Client: Which surface of the target does this nanobody cover?

Consultant: It covers a helix near the N-terminus and the neighboring loops and strands of the MPN domain of UPF0758 protein VS_0182, from Vibrio atlanticus. Every structure and effect on binding here comes from computation, not experiment.

Client: The target sequence is: ALTSPSHTKLYLSSILRDRQREAFYILFLDNQNRVIKDEVMFEGTIDAASVYPREVVKRALHHNAAALILAHNHPSGVAEPSQADRRITRRLTDALALVDIRILDHFVVGDGEVISFAERGWI

The starting nanobody is: EVQLVESGGGLVQPGRSLTLSCAASGFTFRLYVMGWYRQAPGKQRELVAAISNKYTLYADSVKGRFTISRDNAKNSIYLQMNSLRPEDTALYYCAASSIRNLWKMYWGQGTQVTVSS

Predicted complex (target, then binder):
Amino acid sequence: ALTSPSHTKLYLSSILRDRQREAFYILFLDNQNRVIKDEVMFEGTIDAASVYPREVVKRALHHNAAALILAHNHPSGVAEPSQADRRITRRLTDALALVDIRILDHFVVGDGEVISFAERGWI
Amino acid sequence: EVQLVESGGGLVQPGRSLTLSCAASGFTFRLYVMGWYRQAPGKQRELVAAISNKYTLYADSVKGRFTISRDNAKNSIYLQMNSLRPEDTALYYCAASSIRNLWKMYWGQGTQVTVSS
């Protein structure tokens, strides 16, 4: 059976919710959607100038990932994704698609709420 | 071998309370996300509540009535169910997962809760 999104949201909250600065976190998955590795990729203000698709591609290939799950937090506590969040997600999706790596979801972690791009229909 | 054993189910009248327990073994308990799920006849299994070491999450239908808790020393989670309604009637399952294998859920065999007059 597939894991529940609720467990993923709680796990990501435990890592990201209380951070003082924005962090961009990635779960690297194999062909069976098992987590190979998870790590913070970028810290500080998350936008197009600070999130580097080249680095994400390099790390994904290093781990032999077949798919990724993305996450980041909003220290303000408001989980609603910004337009910048949506743009960087599209950029990463396009970059990873060129190397046959799927982005399955992007979670935005606020204070008490976690928003899934997939549940919103954006992925 | 992962084992999850639920207990505490039964028949209760509407408006009453019941506490479910789930004892776990076969994994490092504090590193797992735990949860309670339920399945009524003819319906899909649905989340009731989930708990990590730090945070909880509830289905909207049970917020304010149900409380999940965990005791890492006893490798157990609990579900306190207050103000029970007939629509809470279901087979209740304990579940466990690790982030290292998000698509693998471990399940107990379930304990029946029946709410009727």
């Amino acid at each position: 059976a597939l894991t529940s999104p609720s467990h993923t949201k709680l796990y990501l909250s435990s890592i990201l919710r209380d951070r003082q600065r924005e962090a961009f976190y990635i779960l690297f998955l194999d062909n069976q959607n098992r987590v190979i590795k998870d790590e913070v990729m970028f810290e500080g203000t998350i936008d197009a100038a600070s999130v580097y698709p080249r680095e994400v591609v390099k790390r994904a290939l290093h781990h032999n990932a077949a798919a990724l799950i993305l996450a980041h937090n909003h220290p303000s506590g408001v989980a609603e994704p910004s337009q910048a969040d949506r743009r960087i997600t599209r950029r990463l999706t396009d970059a990873l698609a060129l190397v046959d790596i799927r982005i399955l979801d992007h979670f935005v972690v606020g204070d008490g709420e976690v928003i899934s791009f997939a549940e919103r229909g954006w992925i | 071998e992962v084992q999850l054993v639920e207990s505490g189910g039964g028949l209760v009248q509407p408006g009453r309370s019941l506490t479910l327990s789930c004892a776990a073994s076969g994994f490092t308990f504090r590193l797992y996300v735990m949860g309670w799920y339920r399945q009524a006849p003819g319906k899909q299994r649905e989340l009731v509540a989930a708990i990590s070491n730090k945070y909880t999450l509830y289905a909207d239908s049970v917020k304010g009535r149900f409380t999940i808790s965990r005791d890492n020393a006893k490798n157990s989670i609990y579900l306190q169910m207050n103000s029970l309604r007939p629509e809470d009637t279901a087979l209740y399952y304990c579940a466990a997962s690790s982030i290292r294998n998000l698509w693998k859920m471990y399940w107990g065999q379930g304990t029946q809760v029946t709410v009727s007059s």

Numbering is sequential along each chain, with no antibody scheme. What does K104P do?

Consultant: Binder Lys104, in CDR3, has no steady target contact. Replacing it is expected to hurt relative to the reference, meaning the best design so far. The variant has no reliable pose, so contacts offer no explanation, though proline may distort the loop.

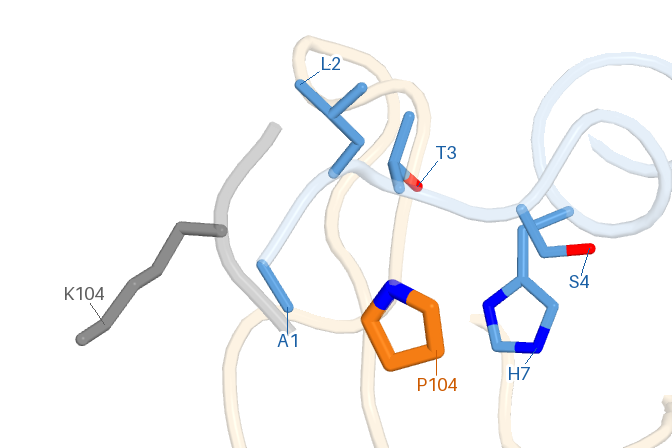
K104P is overlaid on the reference pose near target Thr3, Ser4 and His7, with the old side chain gray, the new one orange and target residues blue. In every panel, a dashed line is a polar contact in that particular model; the text follows the consensus of the predictions, so the two can differ.

Client: What about Y55G in CDR2?

Consultant: Binder Tyr55 rests against target Ser13, Ser14 and Arg17 and hydrogen-bonds to Asp18. Glycine is computed to be unfavorable. No clear pose emerges, plausibly because nothing replaces those side-chain contacts.

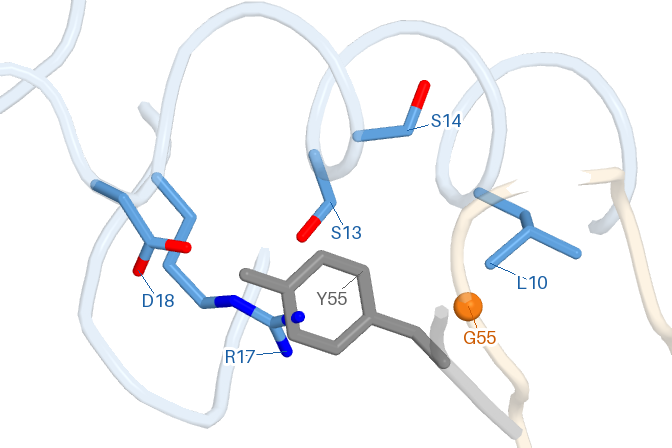
Y55G is shown beside target Ser13, Ser14, Arg17 and Asp18.

Client: And Y55K?

Consultant: This removes the same tyrosine from the end of the target helix, and it is expected to hurt. The placement is uncertain, but lysine's positive charge may sit poorly beside target Arg17.

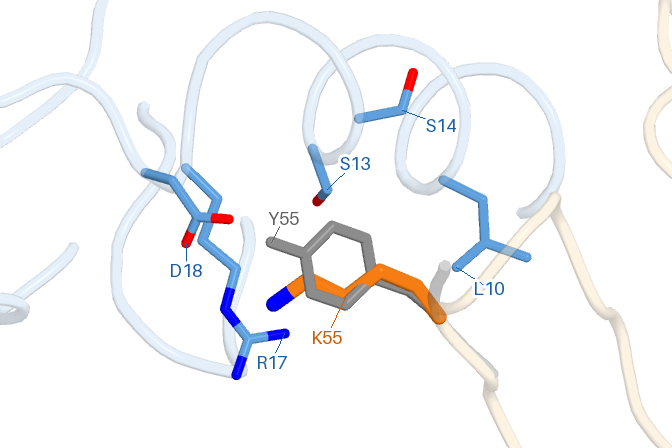
Y55K is overlaid on the reference pose near target Ser14, Arg17 and Asp18.

Client: How does I99Y fare?

Consultant: Binder Ile99, in CDR3, lies against target Tyr11. The replacement is computed to be neutral, so the reference stays. Tyrosine keeps that contact and reaches target Val35, and other binder residues add contacts too. A longer list of contacts need not mean better predicted binding.

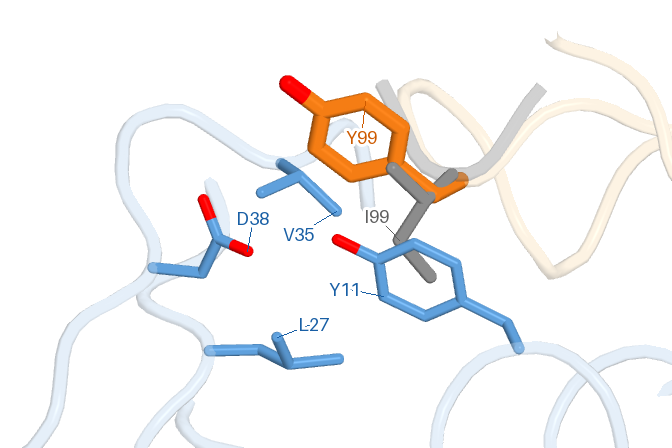
I99Y is shown with target Tyr11 and Val35.

Client: What happens with W103S?

Consultant: Binder Trp103, in CDR3, touches target Leu29, Asn33, Ile69 and Leu104. Serine is expected to help, and this variant becomes the reference. Its backbone hydrogen-bonds to target Thr3, while binder Val33, Ser97 and Met105 gain contacts with target Leu10, His7 and Ser4, respectively. Shedding bulk may let the binder settle more comfortably.

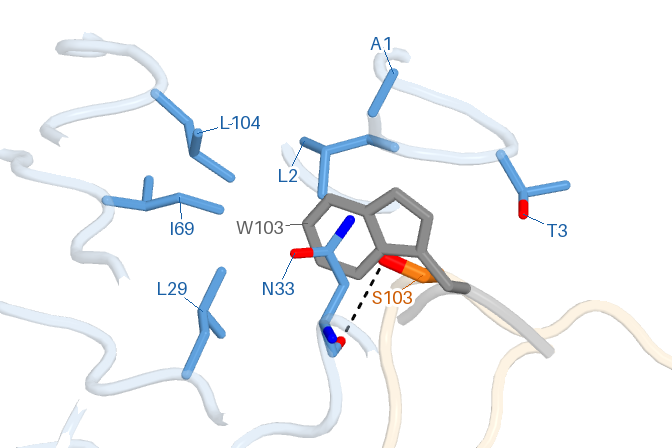
W103S is shown among target Thr3, Leu29, Asn33, Ile69 and Leu104.

Client: And R100Y?

Consultant: In this reference, binder Arg100 forms a backbone-to-backbone hydrogen bond with target Val35. The replacement is computed to be unfavorable. Tyrosine only grazes target Arg34 and Val35, and losing the backbone bond probably outweighs a new contact between binder Lys54 and target Ser14.

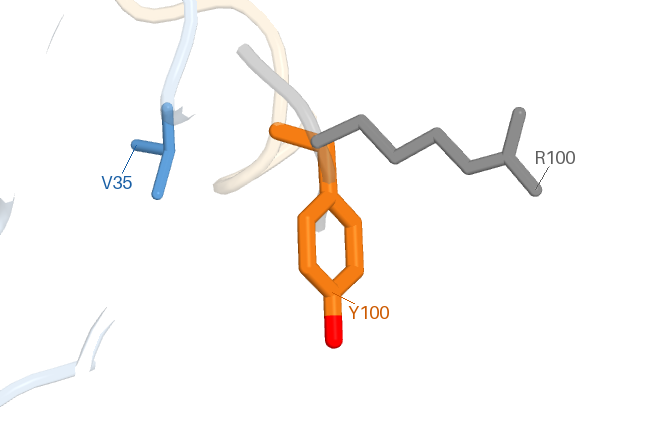
R100Y is shown next to target Val35.

Client: What does I99P do?

Consultant: It replaces the isoleucine lying against target Tyr11. Proline is computed to be favorable and joins the reference. It keeps that contact, and neighboring binder Arg100 now leans on target Val35 and regains its starting salt bridge with target Asp38, although binder Val33 loses target Leu10. Proline may hold the loop in a shape that positions the arginine.

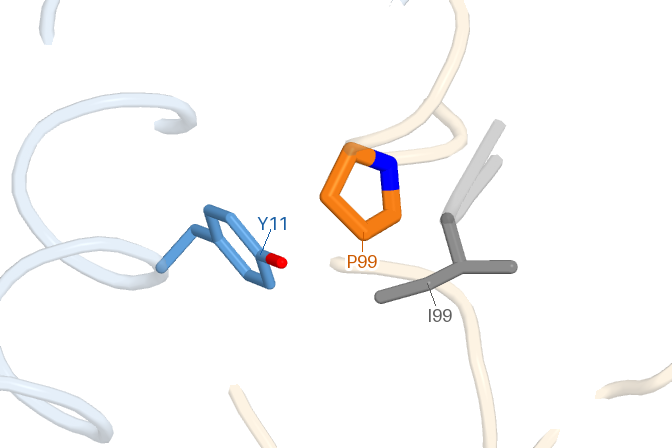
I99P is shown against target Tyr11.

Client: How about V33H in CDR1?

Consultant: Binder Val33 sits against target His7. Histidine there is expected to hurt. It hydrogen-bonds to the backbone of target His7 and touches His7, Leu10 and Tyr11, with further contacts appearing elsewhere. These gains do not explain the result, though burying a larger polar ring may carry a cost.

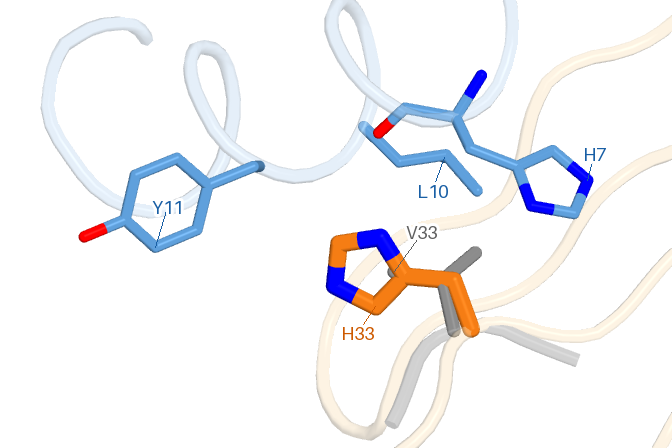
V33H is shown with target His7, Leu10 and Tyr11.

Client: What of A50M + R100V + S103L?

Consultant: Binder Ala50 skims target His7 and Leu10, and binder Arg100 holds target Val35 and Asp38. Binder Ser103 hydrogen-bonds to target Thr3 and Gln32 and touches Asn33. The combination is computed to be strongly unfavorable, with no dependable pose. Valine cannot form the salt bridge and the other two add bulk, but their shares cannot be separated.

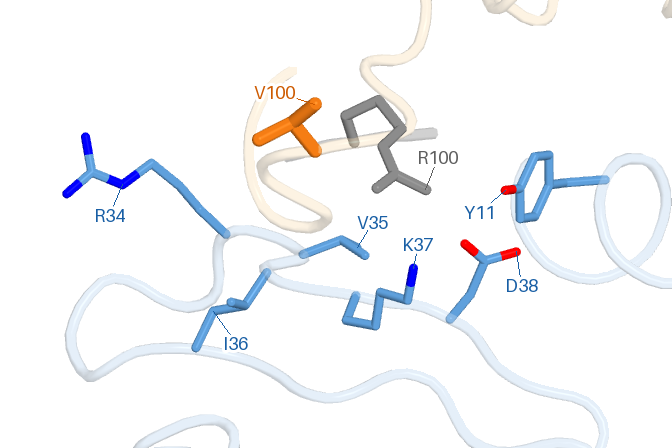
R100V is shown near target Tyr11, Val35 and Asp38.

Client: And Y55W?

Consultant: Binder Tyr55 still meets target Ser13, Ser14, Arg17 and Asp18. Tryptophan is expected to hurt badly. The binder cannot be placed with confidence; perhaps the larger ring fits poorly and cannot reproduce tyrosine's hydrogen bond.

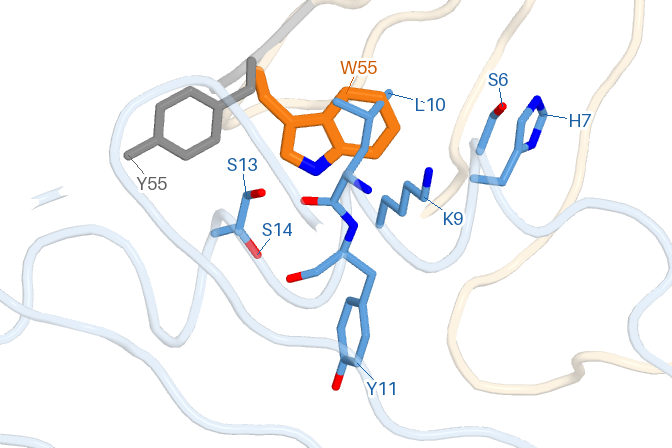
Y55W is overlaid on the reference pose near target Leu10, Ser13 and Ser14.

Client: What does R100N do?

Consultant: Binder Arg100 pairs with the backbone of target Val35, leans on that residue and forms a salt bridge with target Asp38. Asparagine is computed to be highly unfavorable. No reliable pose results, and a short, neutral side chain probably cannot stand in for arginine's reach and charge.

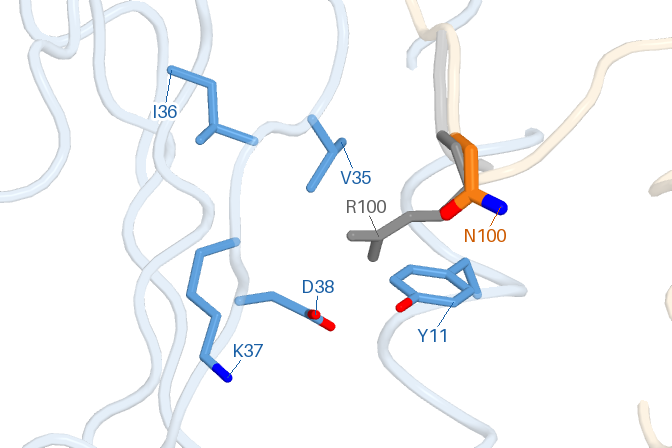
R100N is shown beside target Val35, Ile36, Lys37 and Asp38.

Client: And L57V + R100Q + N101Q?

Consultant: Binder Leu57 covers target Ser6 and Leu10, binder Arg100 engages target Val35 and Asp38, and binder Asn101 touches target Arg34. Together the replacements are expected to hurt greatly, and the pose is unresolved. Losing arginine is a plausible cause, given the single replacements there, but the other two may contribute.

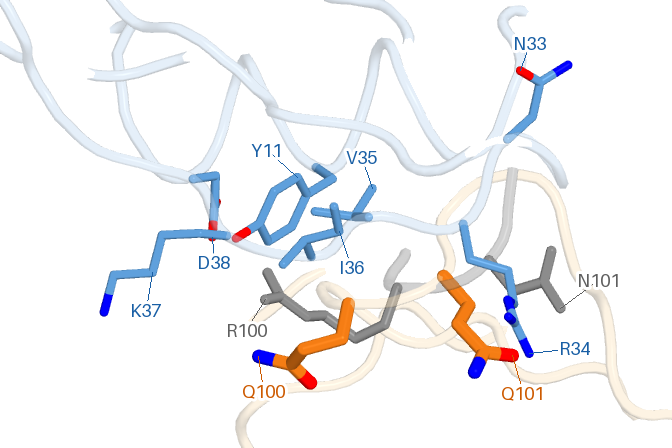
R100Q + N101Q is shown with target Arg34, Val35 and Asp38.

Client: How does A50D fare?

Consultant: Binder Ala50, in CDR2, only brushes target His7 and Leu10. Aspartate is computed to be very unfavorable. Without a trustworthy pose the reason is tentative, but it may bury a charge beside that hydrophobic leucine.

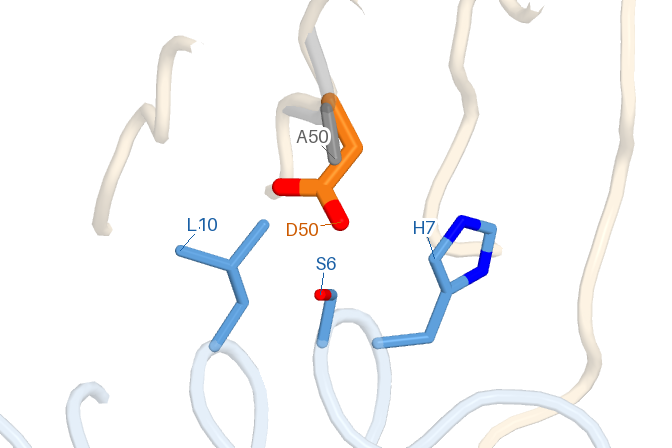
A50D is overlaid on the reference pose near target Ser6, His7 and Leu10.

Client: What about L102W?

Consultant: Binder Leu102 nestles among target Leu2, Leu29 and Val35, and its backbone hydrogen-bonds to those of target Thr3 and Asn33. This replacement is expected to hurt severely. Tryptophan touches target Leu2, Thr8, Tyr11, Leu27, Val35 and Ile69 and keeps the Asn33 bond, but loses Leu29 and the Thr3 bond. The ring may be too large to fit without shifting the loop's backbone.

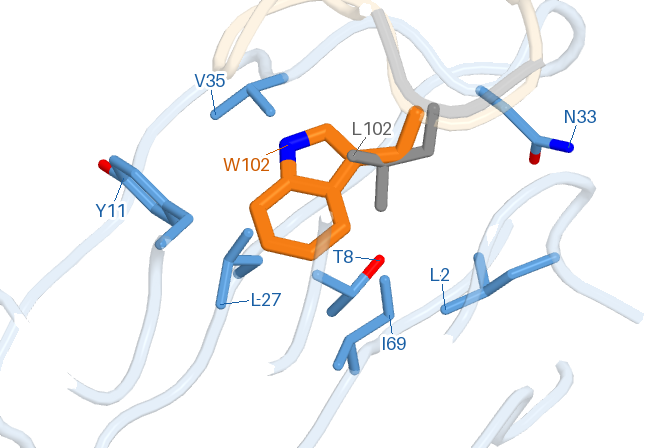
L102W is shown among target Leu2, Tyr11, Leu27, Val35 and Ile69.

Client: And S103H?

Consultant: Binder Ser103 bonds through its backbone to target Thr3, hydrogen-bonds to the backbone of target Gln32 and touches Asn33. Histidine is computed to be strongly unfavorable. It keeps the latter two contacts but loses the Thr3 bond. The ring may displace the loop, at a cost that new contacts along the target helix do not repay.

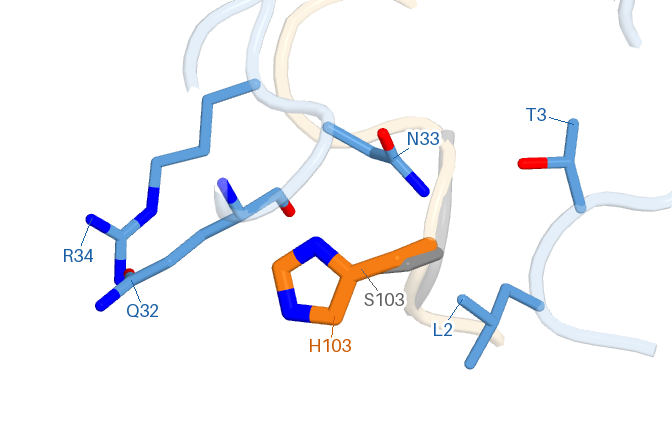
S103H is shown with target Thr3, Gln32 and Asn33.

Client: What happens with V33I + S52F + Y55D?

Consultant: Binder Val33 touches target His7, binder Ser52 hardly reaches target Leu10, and binder Tyr55 meets target Ser13, Ser14, Arg17 and Asp18. The set is expected to help, and all three enter the reference.

Binder Ile33 stays on target His7, while binder Phe52 spreads over target Leu10, Tyr11 and Ser14. Binder Asp55 touches target Ser14 and forms a salt bridge with Arg17, though binder Lys54 loses its own with target Asp18. Covering the helix's hydrophobic face and pairing with the arginine could both contribute, but no variant isolates any of the three.

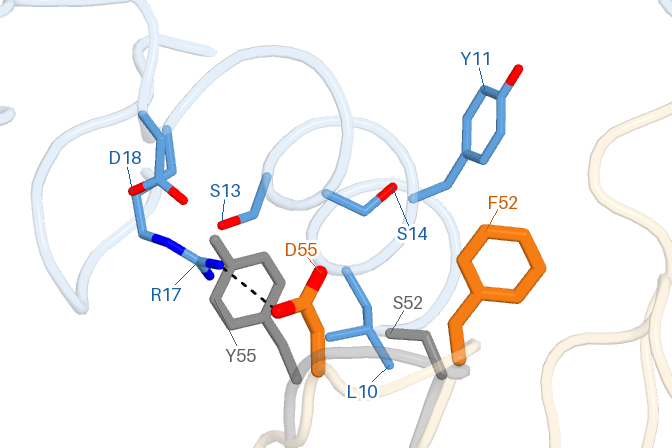
S52F + Y55D is shown with target Leu10, Tyr11, Ser14 and Arg17.

Client: How about I51L?

Consultant: Binder Ile51 has only a glancing contact with target Leu10. Leucine is expected to make little difference, so the reference keeps isoleucine. The new side chain is just as peripheral, which probably accounts for that.

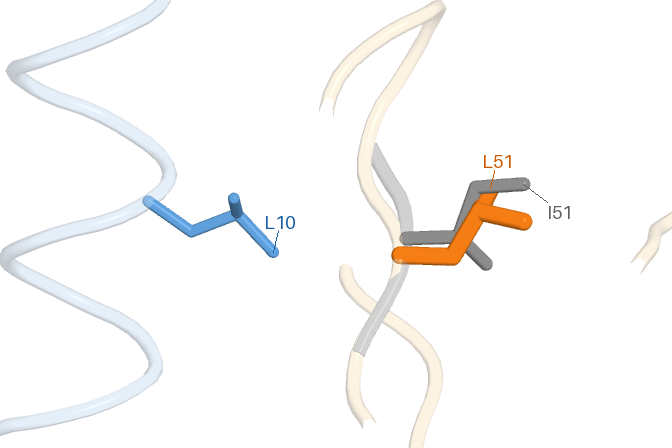
I51L is shown near target Leu10.

Client: And S103W?

Consultant: In this reference, binder Ser103 hydrogen-bonds to target Thr3 and Gln32. Restoring tryptophan is computed to be unfavorable. It keeps the Thr3 bond and touches target Thr3 and Asn33, but gives up Gln32. Binder Leu102 also loses both backbone bonds and its contact with target Leu29, suggesting that bulk here unseats the neighbor.

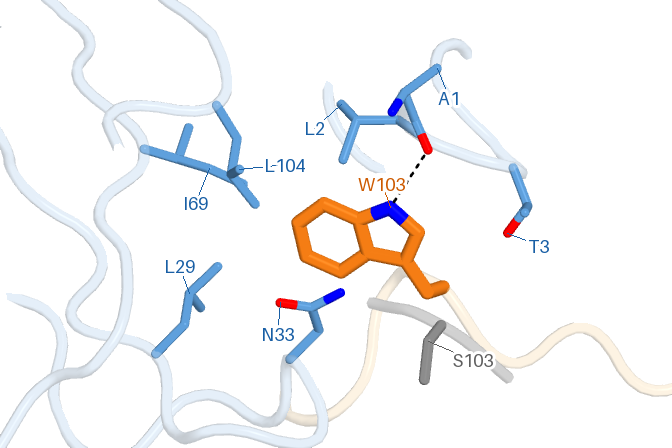
S103W is shown with target Thr3, Leu29 and Asn33.

Client: Which design ranks best overall?

Consultant: The one carrying V33I + S52F + Y55D + I99P + W103S. It is computed to be far more favorable than the start, with moderate confidence in its predicted interface.

Its sequence is: EVQLVESGGGLVQPGRSLTLSCAASGFTFRLYIMGWYRQAPGKQRELVAAIFNKDTLYADSVKGRFTISRDNAKNSIYLQMNSLRPEDTALYYCAASSPRNLSKMYWGQGTQVTVSS

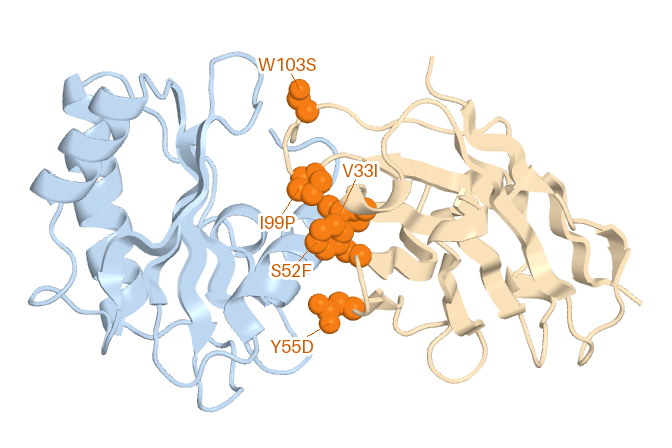
The whole final complex is shown with the target pale blue, the binder pale orange and the side chains that differ from the start as orange spheres.

Client: What does this target want from a binder?

Consultant: Along the helix, the predictions favor surrounding target His7 with nonpolar contacts from binder Ile33 and Met105 and hydrogen bonds from binder Tyr37 and Ser97. They favor an aromatic ring at binder position 52, over target Leu10 and Tyr11, and an acid at 55, facing target Arg17, although these two and Ile33 are supported only as a set.

In CDR3, they favor proline at 99, arginine at 100 to engage target Val35 and Asp38, leucine at 102 for the hydrophobic patch, and a small serine at 103. This arrangement appears to preserve the loop's backbone hydrogen bonds to target Thr3, Asn33 and Val35.

On the binder, the predictions argue against replacing Arg100, large rings at 102 or 103, histidine at 33, aspartate at 50, proline at 104, and glycine, lysine or tryptophan at 55. They favor side chains sized to keep the loop's backbone bonds over larger ones that simply touch more of the target.